# Tuning an antibody against a Carnobacterium DUF3006 protein

The surface this antibody covered was made mostly of β-strands, with a short loop joining two of them. Acidic side chains lay beside exposed hydrophobic ones, and stretches of backbone were open to hydrogen bonding. The target was a DUF3006 domain-containing protein from Carnobacterium, and the binder was an Fv.

Target sequence: MKVVLEEIENSIARLIPDDGQSPMYVLENELPKELQVGDVLELTYQRIDGKLIKSIQRLENEKEGRLKKMKEKRKALLNRTKK

Starting Fv: VH: QVQLVQSGAEVKKPGASVKVSCKASGYNIADYGMNWMRQAPGQGLEWMGWIDKGKDEITYADKFQGRVTFTLDTSISTAYMELSRLRSDDTAVYYCARDYVRDFPLLPAYWGQGTLVTVSS VL: DVVMTQSPLSLPVTLGQPASISCRSSQSLVDSDGLTLLHWYLQKPGQSPQLLIYLVSNRASGVPDRFSGSGSGTDFTLKISRVEAEDVGVYYCMQGLDYTATFGQGTKLEIK

A model of the two together, with the target as the first chain:
Amino acid sequence: MKVVLEEIENSIARLIPDDGQSPMYVLENELPKELQVGDVLELTYQRIDGKLIKSIQRLENEKEGRLKKMKEKRKALLNRTKK
Amino acid sequence: QVQLVQSGAEVKKPGASVKVSCKASGYNIADYGMNWMRQAPGQGLEWMGWIDKGKDEITYADKFQGRVTFTLDTSISTAYMELSRLRSDDTAVYYCARDYVRDFPLLPAYWGQGTLVTVSS
Amino acid sequence: DVVMTQSPLSLPVTLGQPASISCRSSQSLVDSDGLTLLHWYLQKPGQSPQLLIYLVSNRASGVPDRFSGSGSGTDFTLKISRVEAEDVGVYYCMQGLDYTATFGQGTKLEIK
Repeated sequence: MKVVLEEIENSIARLIPDDGQSPMYVLENELPKELQVGDVLELTYQRIDGKLIKSIQRLENEKEGRLKKMKEKRKALLNRTKK
Repeated sequence: QVQLVQSGAEVKKPGASVKVSCKASGYNIADYGMNWMRQAPGQGLEWMGWIDKGKDEITYADKFQGRVTFTLDTSISTAYMELSRLRSDDTAVYYCARDYVRDFPLLPAYWGQGTLVTVSS
Repeated sequence: DVVMTQSPLSLPVTLGQPASISCRSSQSLVDSDGLTLLHWYLQKPGQSPQLLIYLVSNRASGVPDRFSGSGSGTDFTLKISRVEAEDVGVYYCMQGLDYTATFGQGTKLEIK
């Protein structure tokens, strides 16, 4: 699932899912290195021998794509309100 | 800096109620959960429950369900714990404690100084 | 409710020697995010409790590195590599799973 790194407080990271689910929490040391607030991550779970294995990967191009979509939505809203 | 200052010691008779206040400074009291604990003389810590006003969530420990009420007045940055129908075994020091991380429940990290409540006839 | 059991309940230790405190839960403390919701507190004589270790093994700010936590699932350990006089007090484990919390009974550490 895709999540956004929202905040790190006391070495606990809060991740915001795209689908509006409740925030998720991971330890800072479980994150890929050199992350910034606002980075997009892929979070996946896999069950192996009854153990839950968590994988967290940075989606390097996803942040830029979302910024483009947000600019397009803002421009569309401005055009609507001028009617 | 985070600081929690509790109201002073109280002496109560069996059957009465007590309301302990916990005044917060150094943060917005609505942004973090608040835990309540007690400790009878010479005994261990006992969790009583938790309130997060910003998320409109309250949990009472089963033992206290029906006797305890948590409230919070954000205008004066104060949390309250009220315990009713007091008995002698409610004699304890009562603590408030703020959670360590915003919106991460049940990790009390910043504790008030404690309030002694004595219940005797 | 989750029951937390500490051992020993009384721990006399020679200054400078290691100490170890065990905590067991009646069920797994792993939440849906894969975090293990087990914390350790120290209550020094005459003081409020203070957070020592959170999420099994993470030291709170200002806690000396002679303190370490470990464990998984239902079995947890707090270790002090070299006990100092300031470490005297009562140690508690606490679980925070499913919006309920339970403390262990406490372990009183004393210098003998």

All structures and outcomes came from computation, with nothing measured in the lab. H: and L: mark the antibody's heavy and light chains, each numbered sequentially, while target residues carry no prefix. Each variant was built on and compared with the best design so far, called the template.

## H:Y100F

Removing the hydroxyl from H:Y100 in CDR-H3 gave a large predicted gain. Phenylalanine kept the backbone hydrogen bond and packing with N10, in the target's loop, and also reached I12. New hydrogen bonds joined H:Y110 to N10 and H:R102 to Y25, the latter through backbone. The less polar ring may have settled more easily beside I12. This variant became the template.

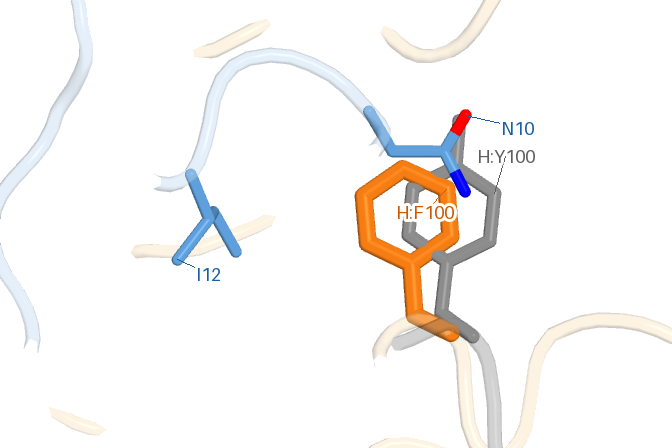
H:Y100F beside N10 and I12, with the old side chain gray, the new one orange and target residues blue. Each close-up shows one of several predicted models, with close polar atoms joined by dashes; some don't hold up in repeat predictions, and the text doesn't count them.

## H:D103G

H:D103G, also in CDR-H3, was predicted to strengthen binding and was carried forward. The backbone hydrogen bond to Y25 survived, while L:L35 lost contact with V26. The contacts did not explain the gain, though glycine may have eased the loop's geometry or removed an unwelcome charge.

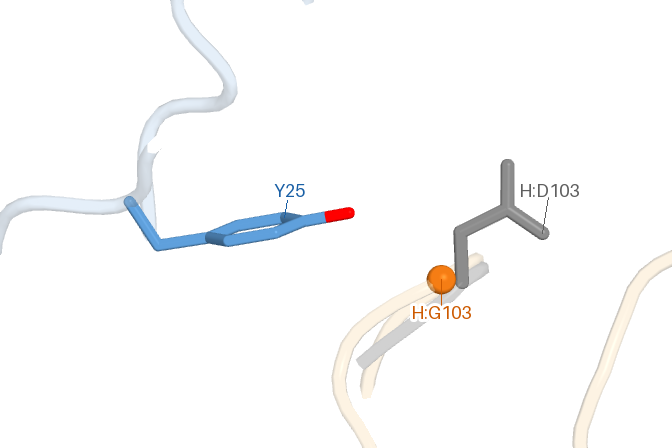
H:D103G next to target Y25.

## H:R102N

The calculation strongly disfavored H:R102N. This CDR-H3 arginine had formed salt bridges with E6 and E7 and backbone hydrogen bonds with E9, R14 and Y25, despite lying near the positive charge of R14. With asparagine, the antibody adopted a different pose, placing H:N102 against K63. The salt bridges may have helped hold this template in position.

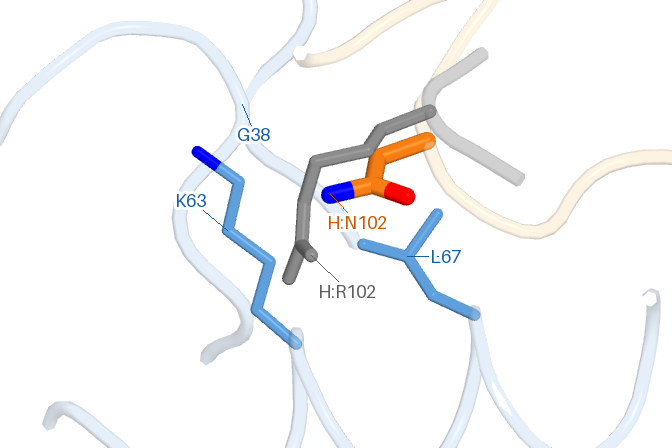
H:R102N with G38, K63 and L67, the old binder laid onto the new pose.

## H:Y32N, L:D33I and L:L55F

Together, H:Y32N, L:D33I and L:L55F were expected to hurt. In CDR-H1, asparagine only grazed E9, where tyrosine had both packed and hydrogen-bonded. In CDR-L1, isoleucine lay against M24 and Y45 but gave up hydrogen bonds to Y25 and Y45. The CDR-L2 phenylalanine kept leucine's partners, I12 and L27. Lost hydrogen bonds were a plausible cause, but no single substitution could be blamed.

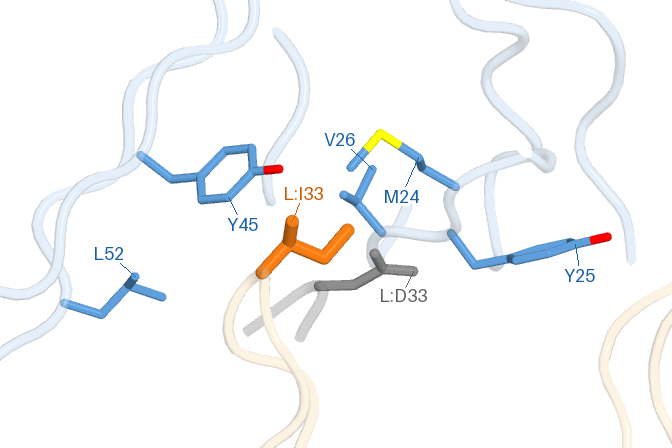
L:D33I among M24, Y25, V26, Y45 and L52.

## L:S32Q

L:S32Q in CDR-L1 was predicted to be harmless, with no real gain. Serine had skimmed Y45, and glutamine made similarly faint contact with Y45 and L52, suggesting a peripheral position. Although L:L35 regained V26, the template stayed.

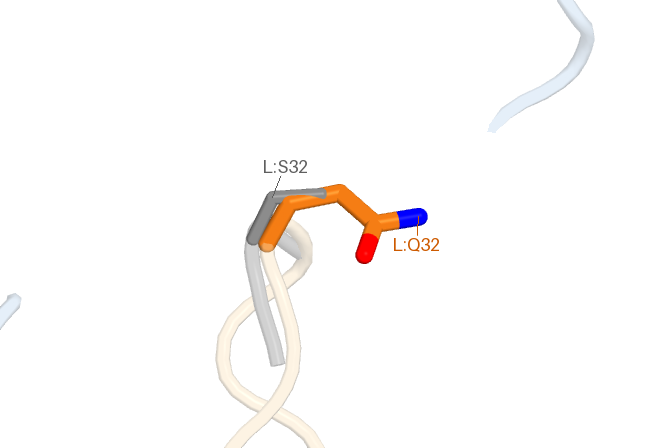
L:S32Q, with no target residue close enough to draw.

## H:F100S, H:F104I and L:N58V

Combining H:F100S, H:F104I and L:N58V produced a large predicted loss. In the template, H:F100 had rested on N10 and I12, H:F104 on Y25, and L:N58 of CDR-L2 on L27. The variant could not be placed reliably, so its contacts were unknown. Removing two CDR-H3 rings at once may have cost too much packing.

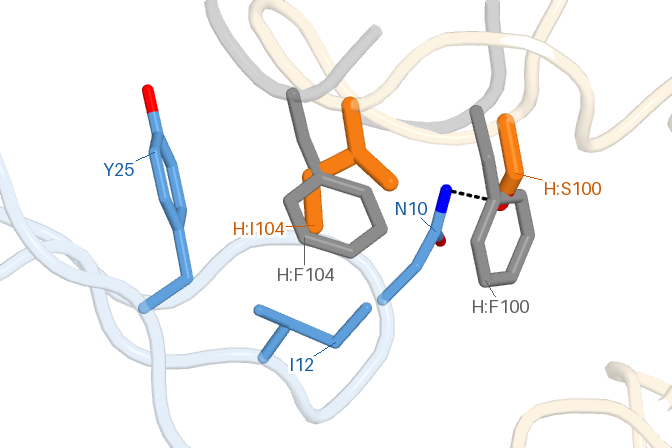
H:F100S and H:F104I with N10, I12 and Y25.

## H:Y110V

Predicted binding was essentially unchanged by H:Y110V in CDR-H3. Valine lost tyrosine's hydrogen bond to N10 and found no steady partner, and the salt bridge from H:R98 to E9 also disappeared. Both contacts seemed dispensable here, but the substitution was not kept.

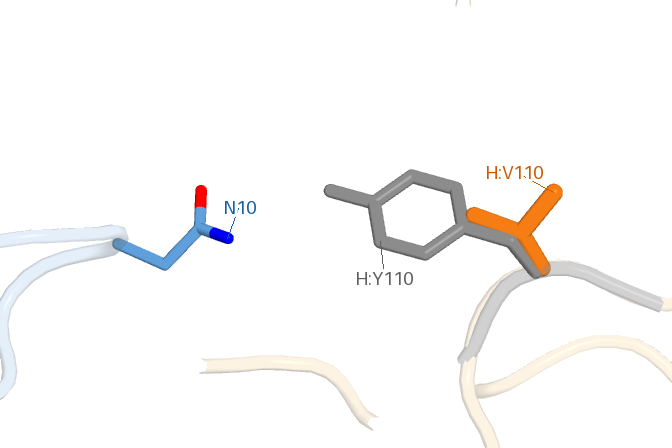
H:Y110V near target N10.

## L:L55Y

L:L55Y was predicted to weaken binding sharply. Tyrosine touched I12 and L27 just as leucine had, so the contacts offered no explanation. A bulkier, rigid ring may have fitted poorly against these aliphatic side chains, consistent with the loss in the variant containing L:L55F.

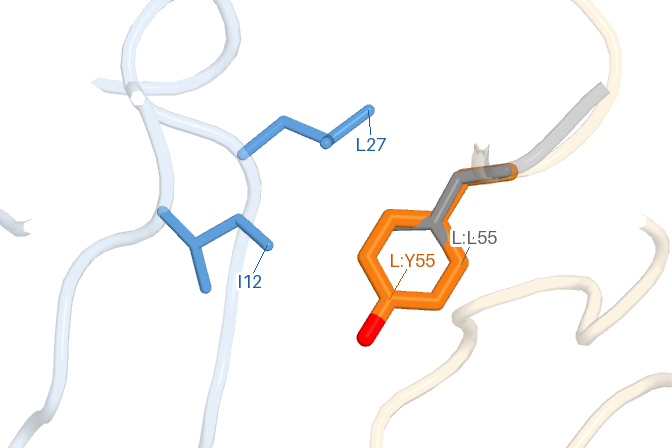
L:L55Y against I12 and L27.

## H:K53L, H:F100Y and L:D31N

The calculation was indifferent to the combination of H:K53L, H:F100Y and L:D31N, and the template stood. Restoring tyrosine removed its position's contact with I12 and the bond from H:Y110 to N10. Neither residue at H:53 in CDR-H2 engaged the target steadily, and L:N31 in CDR-L1 merely brushed L52. Given the earlier gain from phenylalanine, either the accompanying substitutions compensated or its advantage depended on context.

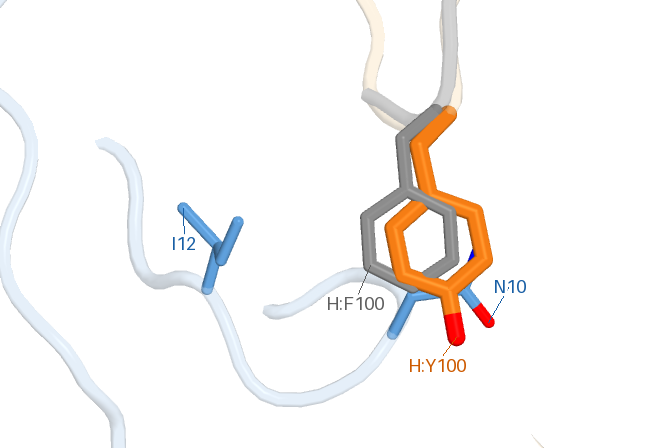
H:F100Y beside N10 and I12.

## L:D33M

L:D33M brought neither a predicted gain nor a loss and was set aside. Methionine kept the contact with M24 and the backbone bond to K54, while exchanging hydrogen bonds to Y25 and Y45 for packing against L43 and Y45. The trade appeared roughly even.

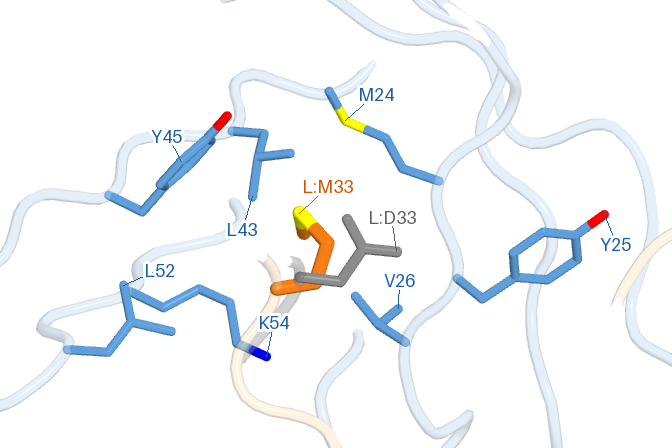
L:D33M with nearby residues including M24, Y25, L43, Y45 and K54.

## H:F100H

H:F100H was predicted to be harmful. Histidine added a hydrogen bond to N10 but no longer reached I12, and the links from H:R98 to E9 and H:Y110 to N10 were lost. In this setting, a polar bond apparently could not replace the fit of a hydrophobic ring.

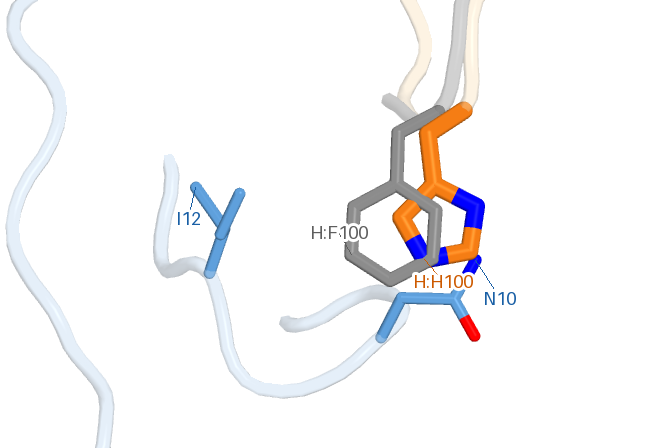
H:F100H with N10 and I12.

## H:R102P, L:D31Y and L:Y54V

The variant with H:R102P, L:D31Y and L:Y54V was heavily disfavored by the calculation, and no dependable pose emerged. L:D31 had lacked a steady partner, but the framework residue L:Y54 had bonded to the backbone of N10 and leaned on I12. Proline, which lacks an amide hydrogen, could have disrupted the backbone bonds at H:102 as well as removing the salt bridges. The individual effects could not be separated.

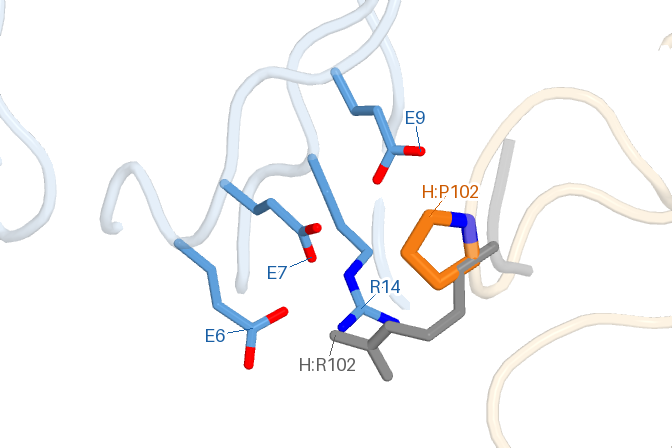
H:R102P with E6, E7, E9 and R14.

## L:D33R

Reversing a charge with L:D33R left predicted binding about level. Arginine stayed against M24 and lost the bonds to Y25 and K54, but found new ones to Q21 and the backbone of S22. The position seemed to accommodate varied chemistry, and the template kept its aspartate.

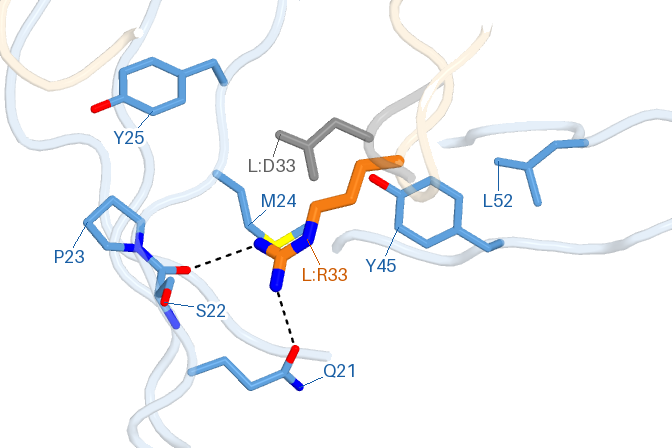
L:D33R with nearby residues including Q21, S22, M24, Y25 and Y45.

## H:F100W, H:F104L and L:L55Y

A large predicted loss followed H:F100W, H:F104L and L:L55Y. The original residues had covered N10, I12, Y25 and L27, whereas the variant's placement was too uncertain to read. L:L55Y had been very damaging alone, so this result said little about either heavy-chain substitution.

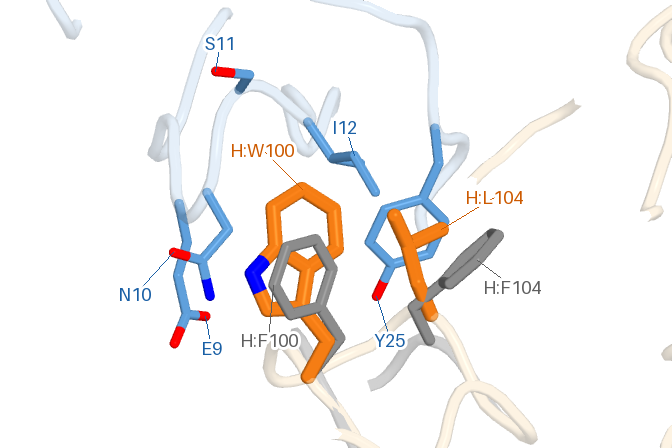
H:F104L and H:F100W with E9, N10, S11, I12 and Y25, the variant laid onto the earlier pose.

## H:R102N, L:D33V and L:L35E

As a set, H:R102N, L:D33V and L:L35E were predicted to be harmless, though no improvement. This time asparagine kept the backbone bonds to E9, R14 and Y25 without arginine's salt bridges. L:V33 lost aspartate's bond to Y25. In CDR-L1, L:E35 moved from leucine's partner Y25 to V26 and L27, bonding to the L27 backbone and forming a salt bridge with K54, despite the nearby negative charge of E30. These contacts may have offset the loss seen with H:R102N alone. The template was unchanged.

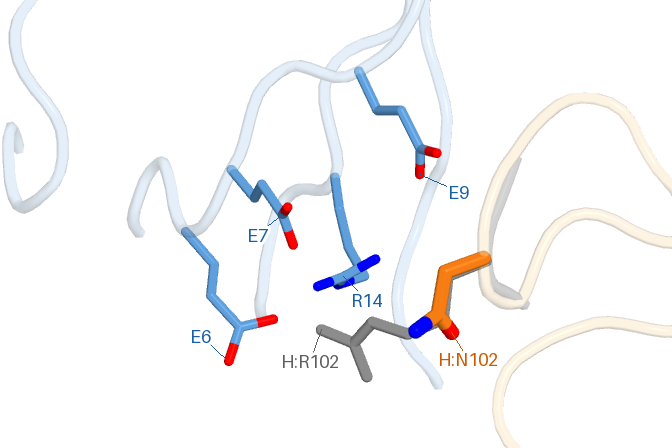
H:R102N beside E6, E7, E9 and R14.

## L:V30L, L:D31N and L:G34L

The CDR-L1 substitutions L:V30L, L:D31N and L:G34L were expected to help, and all were carried forward. Where glycine had only skirted L52 and K54, L:L34 nestled against the strand residues Y45, L52, I53 and K54. Positions L:30 and L:31 made no steady contact before or after. L:D33 gained packing with Y25 but lost its backbone bond to Y45, and L:L35 reached L27. Covering more hydrophobic surface was the likeliest explanation, although L:G34L was never tested alone.

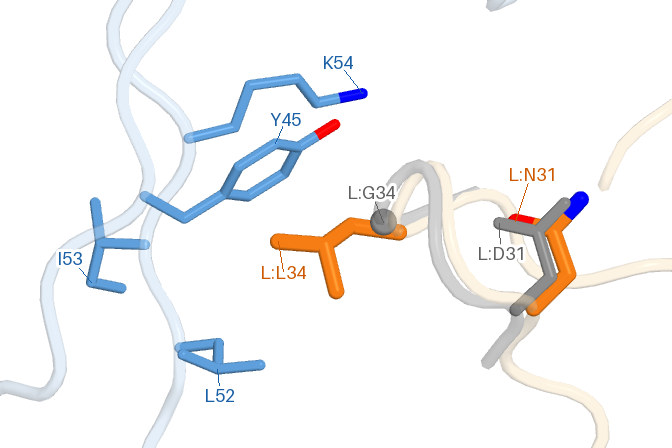
L:G34L and L:D31N with Y45, L52, I53 and K54.

## H:R102Y

H:R102Y made little difference to predicted binding and was not adopted. Tyrosine lost the salt bridges to E6 and E7 and the backbone bond to R14, but still lay against R14 and kept backbone bonds to E9 and Y25. Relief from charge repulsion with R14 may have balanced the losses.

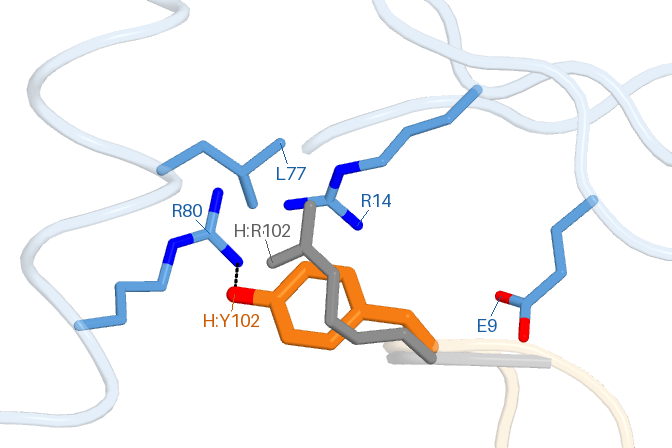
H:R102Y with E9, R14, L77 and R80, the old binder laid onto the new pose.

## The best design and what the target wanted

The best design carried H:Y100F, H:D103G, L:V30L, L:D31N and L:G34L. It showed a large predicted gain over the start, with a confidently modelled interface.

Final Fv: VH: QVQLVQSGAEVKKPGASVKVSCKASGYNIADYGMNWMRQAPGQGLEWMGWIDKGKDEITYADKFQGRVTFTLDTSISTAYMELSRLRSDDTAVYYCARDFVRGFPLLPAYWGQGTLVTVSS VL: DVVMTQSPLSLPVTLGQPASISCRSSQSLLNSDLLTLLHWYLQKPGQSPQLLIYLVSNRASGVPDRFSGSGSGTDFTLKISRVEAEDVGVYYCMQGLDYTATFGQGTKLEIK

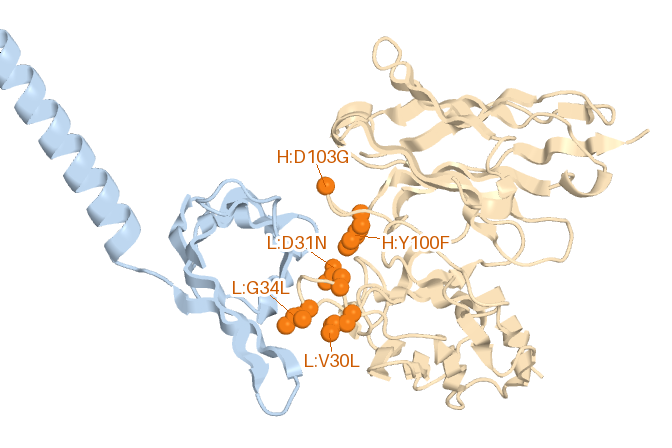
The final complex, with the target pale blue, the binder pale orange and side chains that differ from the start as orange spheres.

CDR-H3 carried much of the interface, engaging the stretch from E6 to R14 as well as Y25. The predictions favored phenylalanine at H:100, reaching both N10 and I12, and glycine over aspartate at H:103. Arginine was a dependable choice at H:102, and the variants that replaced it without a loss kept backbone bonds to E9 and Y25.

On the light chain, the predictions favored leucine at L:55 against I12 and L27, and a CDR-L1 that placed leucine at L:34 against Y45 and L52. L:33 accepted acidic, basic or hydrophobic side chains.

The calculation argued against tyrosine at L:55, histidine at H:100 and asparagine on its own at H:102. It also supported keeping the rings at H:32, H:104 and L:54 and avoiding proline at H:102, though that evidence came only from combined substitutions.